The target is the CRESS-DNA virus Rep endonuclease domain of Replication-associated protein A from Maize streak virus genotype A.

Target sequence: SHRNANTFLTYPKCPENPEIACQMIWELVVRWIPKYILCAREAHKDGSLHLHALLQTEKPVRISDSRFFDINGFHPNIQSAKSVNRVRDYILKEPLAVFERGTF

Starting antibody Fv, numbered sequentially along each chain: VH: QVQLVQSGAEVKKPGSSVKVSCKASGYTFTDSLISWVRQAPGQGLEYLGIIAPKTGDTNYNEKFKGRVTITADKSTSTAYMELSSLRSEDTAVYYCARLPVPEDEDDDNIDVWGQGTMVTVSS VL: DVVMTQSPLSLPVTLGQPASISCRSSQSLVLSEGYSALYWFQQRPGQSPRRLIYEASFRDSGVPDRFSGSGSGTDFTLKISRVEAEDVGVYYCMQFLRFPITFGQGTKLEIK

A model of the two together, with the target as the first chain:
């Protein structure tokens, strides 16, 4: 389960466009009043495409379904972002494509 | 006290649009979501969509695909629901409601409903 | 969409007797702390709906204690310990975990 206002999502082998991914994730969490989302696509060491997202909401996201954040059948690892600045820096280190929405 | 006051009843022709207003008072408008729900005569409740007034973000019921637009005006504490391409099946009472998110253990965990707006679609 | 199924759809009850309404969801409604995103509403004749119960089992402020909710996951029950004349109306369950928000069909409670 996950209860946090700051969510870090990792979608392995996910080729989704970051802007579309951001829109899908944002719509899943409207009930918790999303504040900020950052999505980035990167090439992993094995050559596969990964998608990362940092999501901030005004209210803590409250879920127990590990599939809650699935987008187009791609299943993410769901983590609490303990240091949002470090997570954001990690996501932005070497992205192939980036999209942001809202206010960090 | 917390209130949602809706605009008055409307009679519309098929193919036209209707815009229903929902004015909030007695609480901080941007702290809560506003949902829109309708009820056809003698029928149950049906979700149309929801808005977060703080951000303007919405979610719409796919059943209405492109016919529903929900907006919020923070300066007047008023939410709006517009339904276009009206059909006779859209005849219903339309409600706005503040349905608090349960994660807020704070005092605003009480729902509030508007009085309803009857929209009649007839030739 | 999460389908919400109520039973019975019509519930005639003798004044002072208990009443029970069942609601079942097609998907689990469990939140992270074990509560369920399940809500009960009452609509008296000619009135707007009013929430009675949130998160399956918690009464809203001002709701009489003869109303109670129970259940978790997919199976939920609203109980009225002793029906009063003012309880006439239609009762709806609603889920608010996944979009779109969905309601049960409603249960019409009548005094027989």

Every structure and binding outcome here is a computed prediction, untested by experiment.

## Trial 1: Heavy 55 and light 55

Heavy T55 in CDR-H2 only grazes target I33 and P34, while light E55 in CDR-L2 forms a salt bridge with target R62. What does heavy T55F/light E55Y do?

Result: Predicted binding is much weaker, and no reliable complex emerges. Removing the charge that pairs with R62 is a plausible cause, though the bulky phenylalanine could also contribute. The starting design remains the template, the best design so far and the base for the next trial.

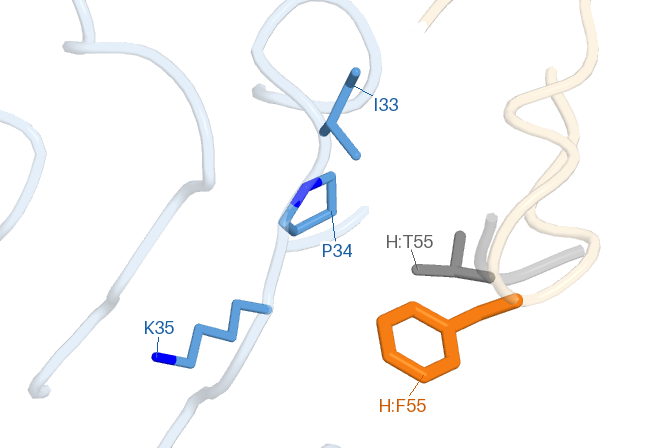
Heavy T55F beside target I33, P34 and K35, with the old side chain gray, the new one orange and target residues blue. In every panel, a dashed line is a polar contact in that particular model; the discussion ignores those that don't recur across predictions.

## Trial 2: An amide at light 31

Light L31 in CDR-L1 rests against target R62. Can a polar side chain of similar size, light L31N, do the same job?

Result: The variant is predicted to bind far more weakly, and its position on the target is uncertain. Arginine has a hydrocarbon stem beneath its charged tip, which probably suits leucine better than an amide.

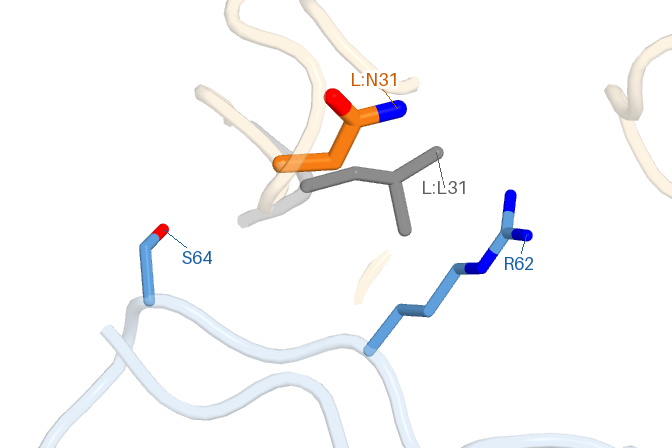
Light L31N with target R62 and S64.

## Trial 3: An acid at light 96

Light F96 in CDR-L3 lies against target R31 and makes a backbone hydrogen bond to it. What if light F96E offers that arginine an opposite charge?

Result: The replacement is strongly disfavored by the calculation. There is no dependable model to inspect, but the ring may supply packing that a charge cannot replace.

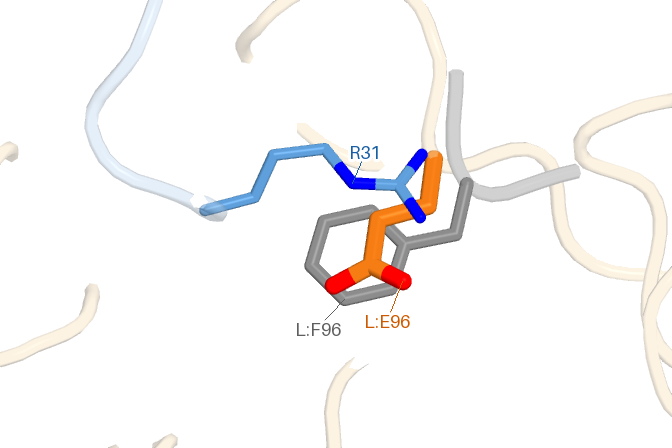
Light F96E with target R31.

## Trial 4: Light 30 and 35

In CDR-L1, light V30 makes a backbone hydrogen bond to target S64, and light Y35 just brushes target R62. How does light V30L/Y35E fare?

Result: Predicted binding is essentially unchanged, so the template stays. Light L30 keeps the hydrogen bond, light E35 forms a salt bridge with R62, and light L97 meets target F68. The cost of stripping water from the new charge may cancel these gains.

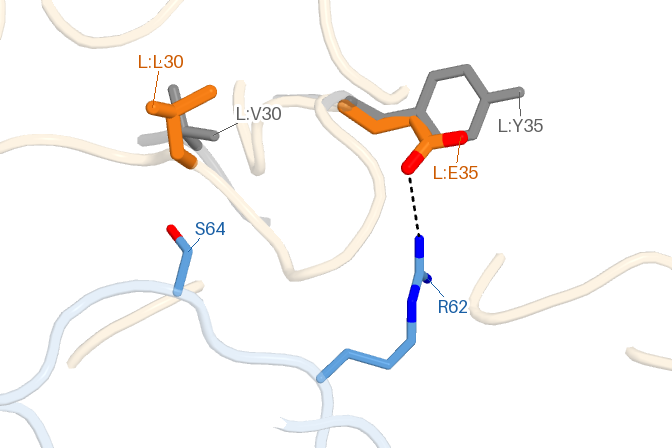
Light V30L/Y35E with target R62 and S64.

## Trial 5: Light 30 and 99

Light V30 still bonds to target S64, and light F99 in CDR-L3 sits against target V30. What happens with leucine at both, light V30L/F99L?

Result: Predicted binding is stronger, and both replacements enter the template. Light L99 keeps the contact with target V30, while light L30 hardly reaches S64. Heavy L33 shifts from target R31 to V30, heavy V101 meets R31, and heavy N59 hydrogen-bonds to target E27. Salt bridges from light E33 to target R62 and light R98 to target D65 disappear. The heavy chain may be settling into a better fit, though this trial cannot say which replacement is responsible.

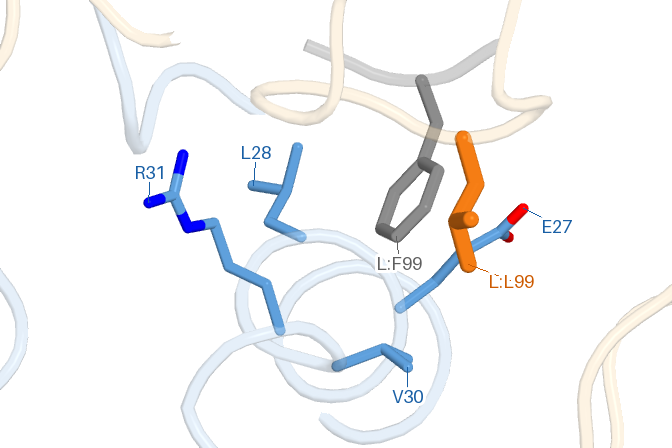
Light F99L with target E27, L28, V30 and R31.

## Trial 6: Light 32 and 33

In the new template's CDR-L1, light S32 contacts target R62 and light E33 skims target R3. Is there room for light S32T/E33Y?

Result: The pair is predicted to impair binding severely and yields no trustworthy complex. Added bulk may crowd the loop, or the acid may be missed beside these arginines.

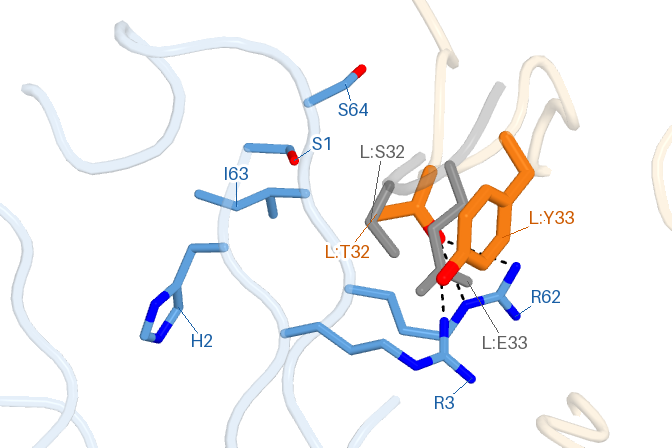
Light S32T/E33Y near target R3, R62, I63 and S64.

## Trial 7: Heavy 52 and 109

Neither heavy A52 in CDR-H2 nor heavy N109 in CDR-H3 touches the target consistently. Does heavy A52Q/N109E make a difference?

Result: This design is predicted to bind much more tightly and becomes the template. Heavy Q52 reaches target I33, heavy E103 now contacts target P60, and heavy E109 has no steady partner. Glutamine may fill a gap, and glutamate may favor the basic surface from a distance, but their contributions cannot be separated.

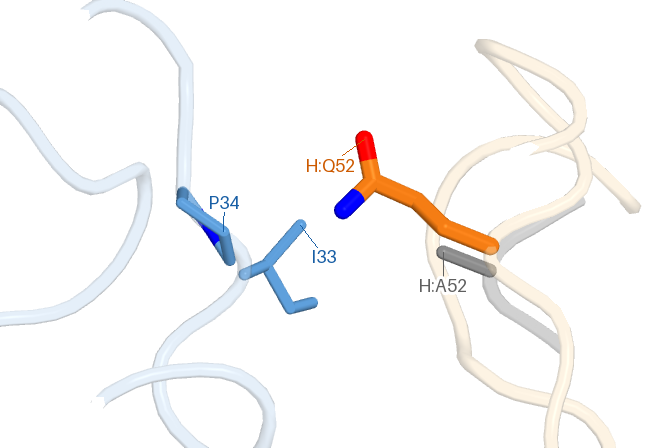
Heavy A52Q with target I33 and P34.

## Trial 8: Heavy 101

Heavy V101 in CDR-H3 presses against target R31 and makes a backbone hydrogen bond to target K59. What comes of the longer, polar side chain in heavy V101Q?

Result: It is expected to hurt binding and is dropped. Glutamine makes only glancing contact with either residue, and heavy E103 leaves target P60, although light L99 gains target E27. Compact valine probably seats this loop better.

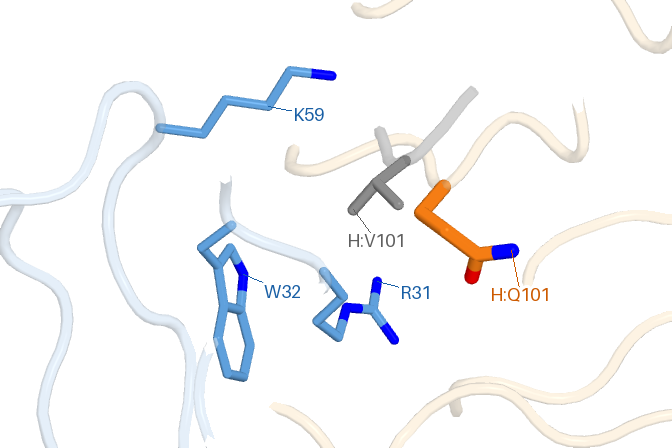
Heavy V101Q with target R31, W32 and K59.

## Trial 9: Light 55 and 98

Light E55 pairs with target R62, and light R98 in CDR-L3 leans on target F68. What if light E55L/R98W makes both hydrophobic?

Result: Predicted binding is far weaker. Light W98 still meets F68, but light L55 loses steady contact. Heavy E103 and D104 engage R62, while heavy-chain hydrogen bonds to target E27, K59 and R62 vanish. Together with trial 1, this suggests that the acid at light 55 matters, although neither trial changes it alone.

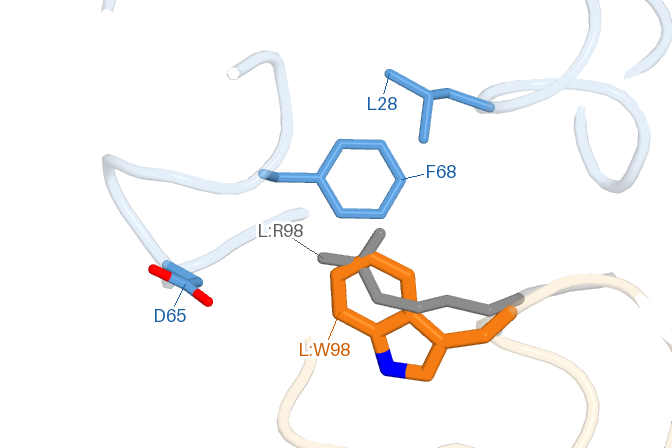
Light R98W with target L28, D65 and F68.

## Trial 10: Heavy 59

Heavy N59 in CDR-H2 hydrogen-bonds to target E27. How does a positive charge, heavy N59R, compare?

Result: The variant is predicted to bind more weakly. Arginine packs against E27 and forms a salt bridge with it, but also comes close to target R101. Repulsion from that neighbor probably outweighs the attraction.

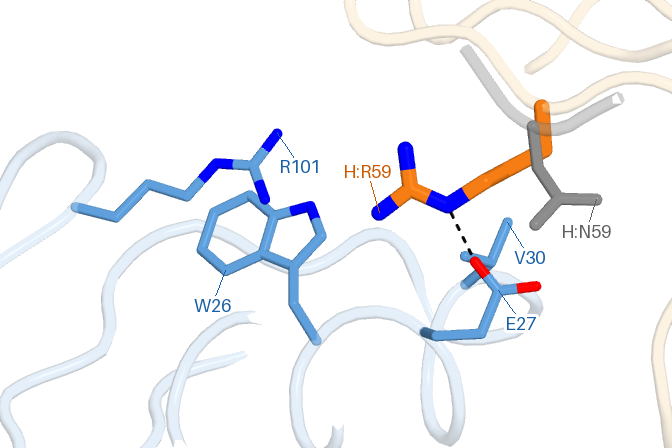
Heavy N59R with target W26, E27, V30 and R101.

## Trial 11: An isomer at light 31

Light L31 now contacts target R62 and makes a backbone hydrogen bond to target S64. Does moving its branch point, light L31I, matter?

Result: Predicted binding is about level, and the template keeps leucine. Isoleucine holds both partners and adds target W32. Among other shifts, light E55 switches from target R62 to R31, and light E33 loses a salt bridge with target R3. Set beside the asparagine trial, this suggests that hydrophobic character counts for more here than exact shape.

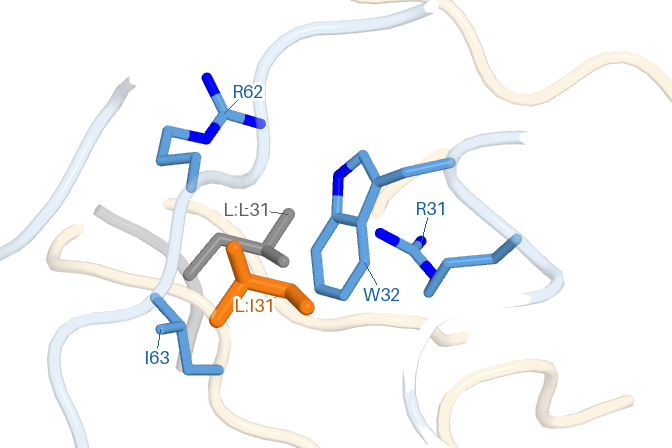
Light L31I with target R31, W32, R62 and I63.

## Trial 12: Heavy 33 and 52

Heavy L33 in CDR-H1 touches target V30 and I33, and heavy Q52 also touches I33. What do the aromatic rings of heavy L33F/Q52Y bring?

Result: The calculation disfavors the pair. Both rings keep the old contacts, with heavy F33 adding target R31 and heavy Y52 hydrogen-bonding to target E58. However, heavy V101 loses R31 and heavy E103 loses target P60, so the extra bulk may displace CDR-H3.

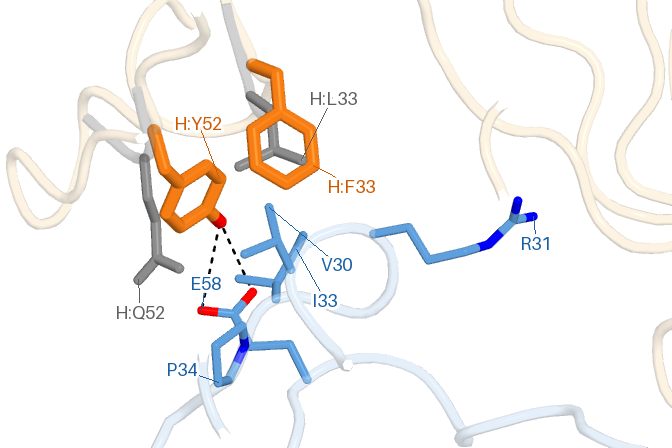
Heavy L33F/Q52Y with target V30, R31, I33, P34 and E58.

## Trial 13: Heavy 101 and light 31

Heavy V101 and light L31 lie against target R31 and R62, respectively. How do charges fare here, in heavy V101E/light L31R?

Result: They are expected to hurt binding greatly, and the antibody cannot be placed with confidence. Light R31 may repel target R62, and both replacements remove nonpolar side chains where polar ones have already been disfavored. Either could be responsible.

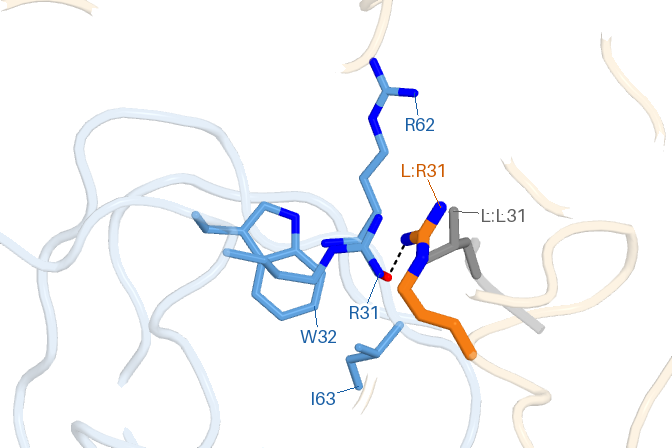
Light L31R with target R31, W32, R62 and I63.

## Trial 14: Light 99

Light L99 sits against target V30. What happens when light L99F restores the original ring while light L30 stays?

Result: Predicted binding is weaker, so leucine is retained. Phenylalanine touches target E27 and V30, but heavy L33 loses its contact with V30. This reversal isolates a benefit of leucine, perhaps because it leaves room for both chains around that valine.

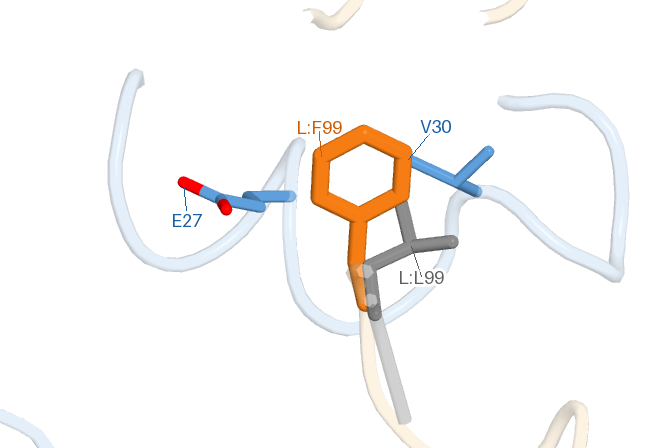
Light L99F with target E27 and V30.

## Trial 15: Heavy 57 and light 97

Heavy D57 in CDR-H2 contacts target W26 and forms a salt bridge with target R101, while light L97 in CDR-L3 touches target F68. Where does heavy D57S/light L97F lead?

Result: Predicted binding scarcely changes, and the template stands. Serine hydrogen-bonds to W26 and phenylalanine keeps F68, while CDR-L1 gains contacts and the heavy chain loses others. The salt bridge appears dispensable, unless the other changes compensate for it.

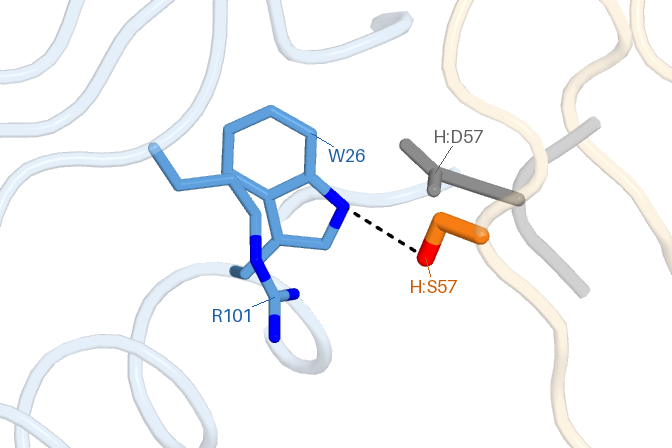
Heavy D57S with target W26 and R101.

## Trial 16: A ring at heavy 57

Heavy D57 still engages target W26 and R101. What if heavy D57Y trades its charge for an aromatic ring?

Result: The replacement is predicted to improve binding and joins the template. Tyrosine spreads over target W26, E27 and V30. Heavy Q52 leaves target I33 to hydrogen-bond with W26, heavy T55 also meets W26, and light L31 gains target W32. Broader packing on the helix probably outweighs losing the salt bridge and a backbone hydrogen bond from heavy P102 to target R62.

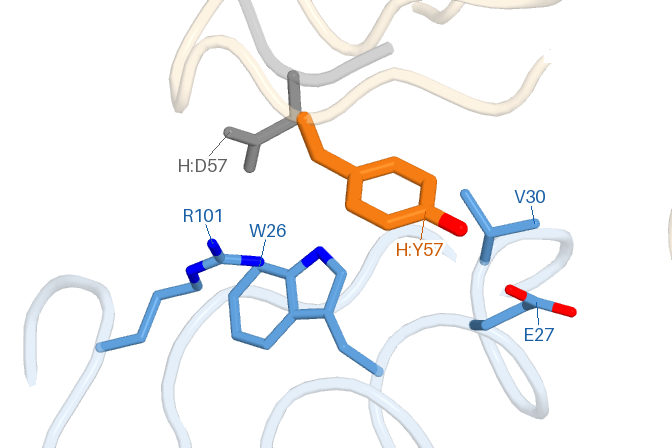
Heavy D57Y with target W26, E27, V30 and R101.

## What the predictions favor

The best design carries heavy A52Q/D57Y/N109E and light V30L/F99L, and is predicted to bind much more tightly than the start.

Final sequence: VH: QVQLVQSGAEVKKPGSSVKVSCKASGYTFTDSLISWVRQAPGQGLEYLGIIQPKTGYTNYNEKFKGRVTITADKSTSTAYMELSSLRSEDTAVYYCARLPVPEDEDDDEIDVWGQGTMVTVSS VL: DVVMTQSPLSLPVTLGQPASISCRSSQSLLLSEGYSALYWFQQRPGQSPRRLIYEASFRDSGVPDRFSGSGSGTDFTLKISRVEAEDVGVYYCMQFLRLPITFGQGTKLEIK

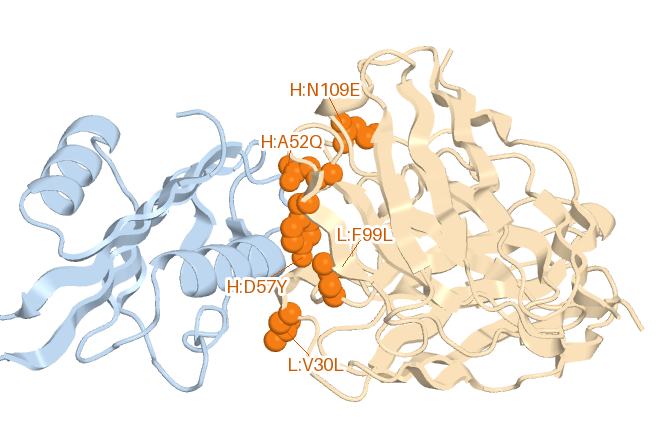
The final complex, with the target pale blue, the binder pale orange and side chains that differ from the start as orange spheres.

Around target W26, E27 and V30, the predictions favor packing of well-matched size: tyrosine at heavy 57, but leucine over phenylalanine at light 99. Leucine at heavy 33 and glutamine at heavy 52 are preferred to a pair of rings.

Target R31 and R62 appear to need nonpolar neighbors. The calculation favors valine at heavy 101 and phenylalanine at light 96 against R31, and leucine or isoleucine at light 31 against R62, alongside the small light S32. Light L97 and R98 cover target F68.

Acids complete the modelled interface. Light E55 pairs with target R62, light E33 and heavy D104 with target R3, and heavy D107 and E109 with target K59, although none is tested alone.

The predictions argue against making the nonpolar packing positions polar or charged, removing the acid at light 55, enlarging light 32 and 33 together, or placing a positive charge near target R101. They favor added contact that leaves the surrounding loops well seated.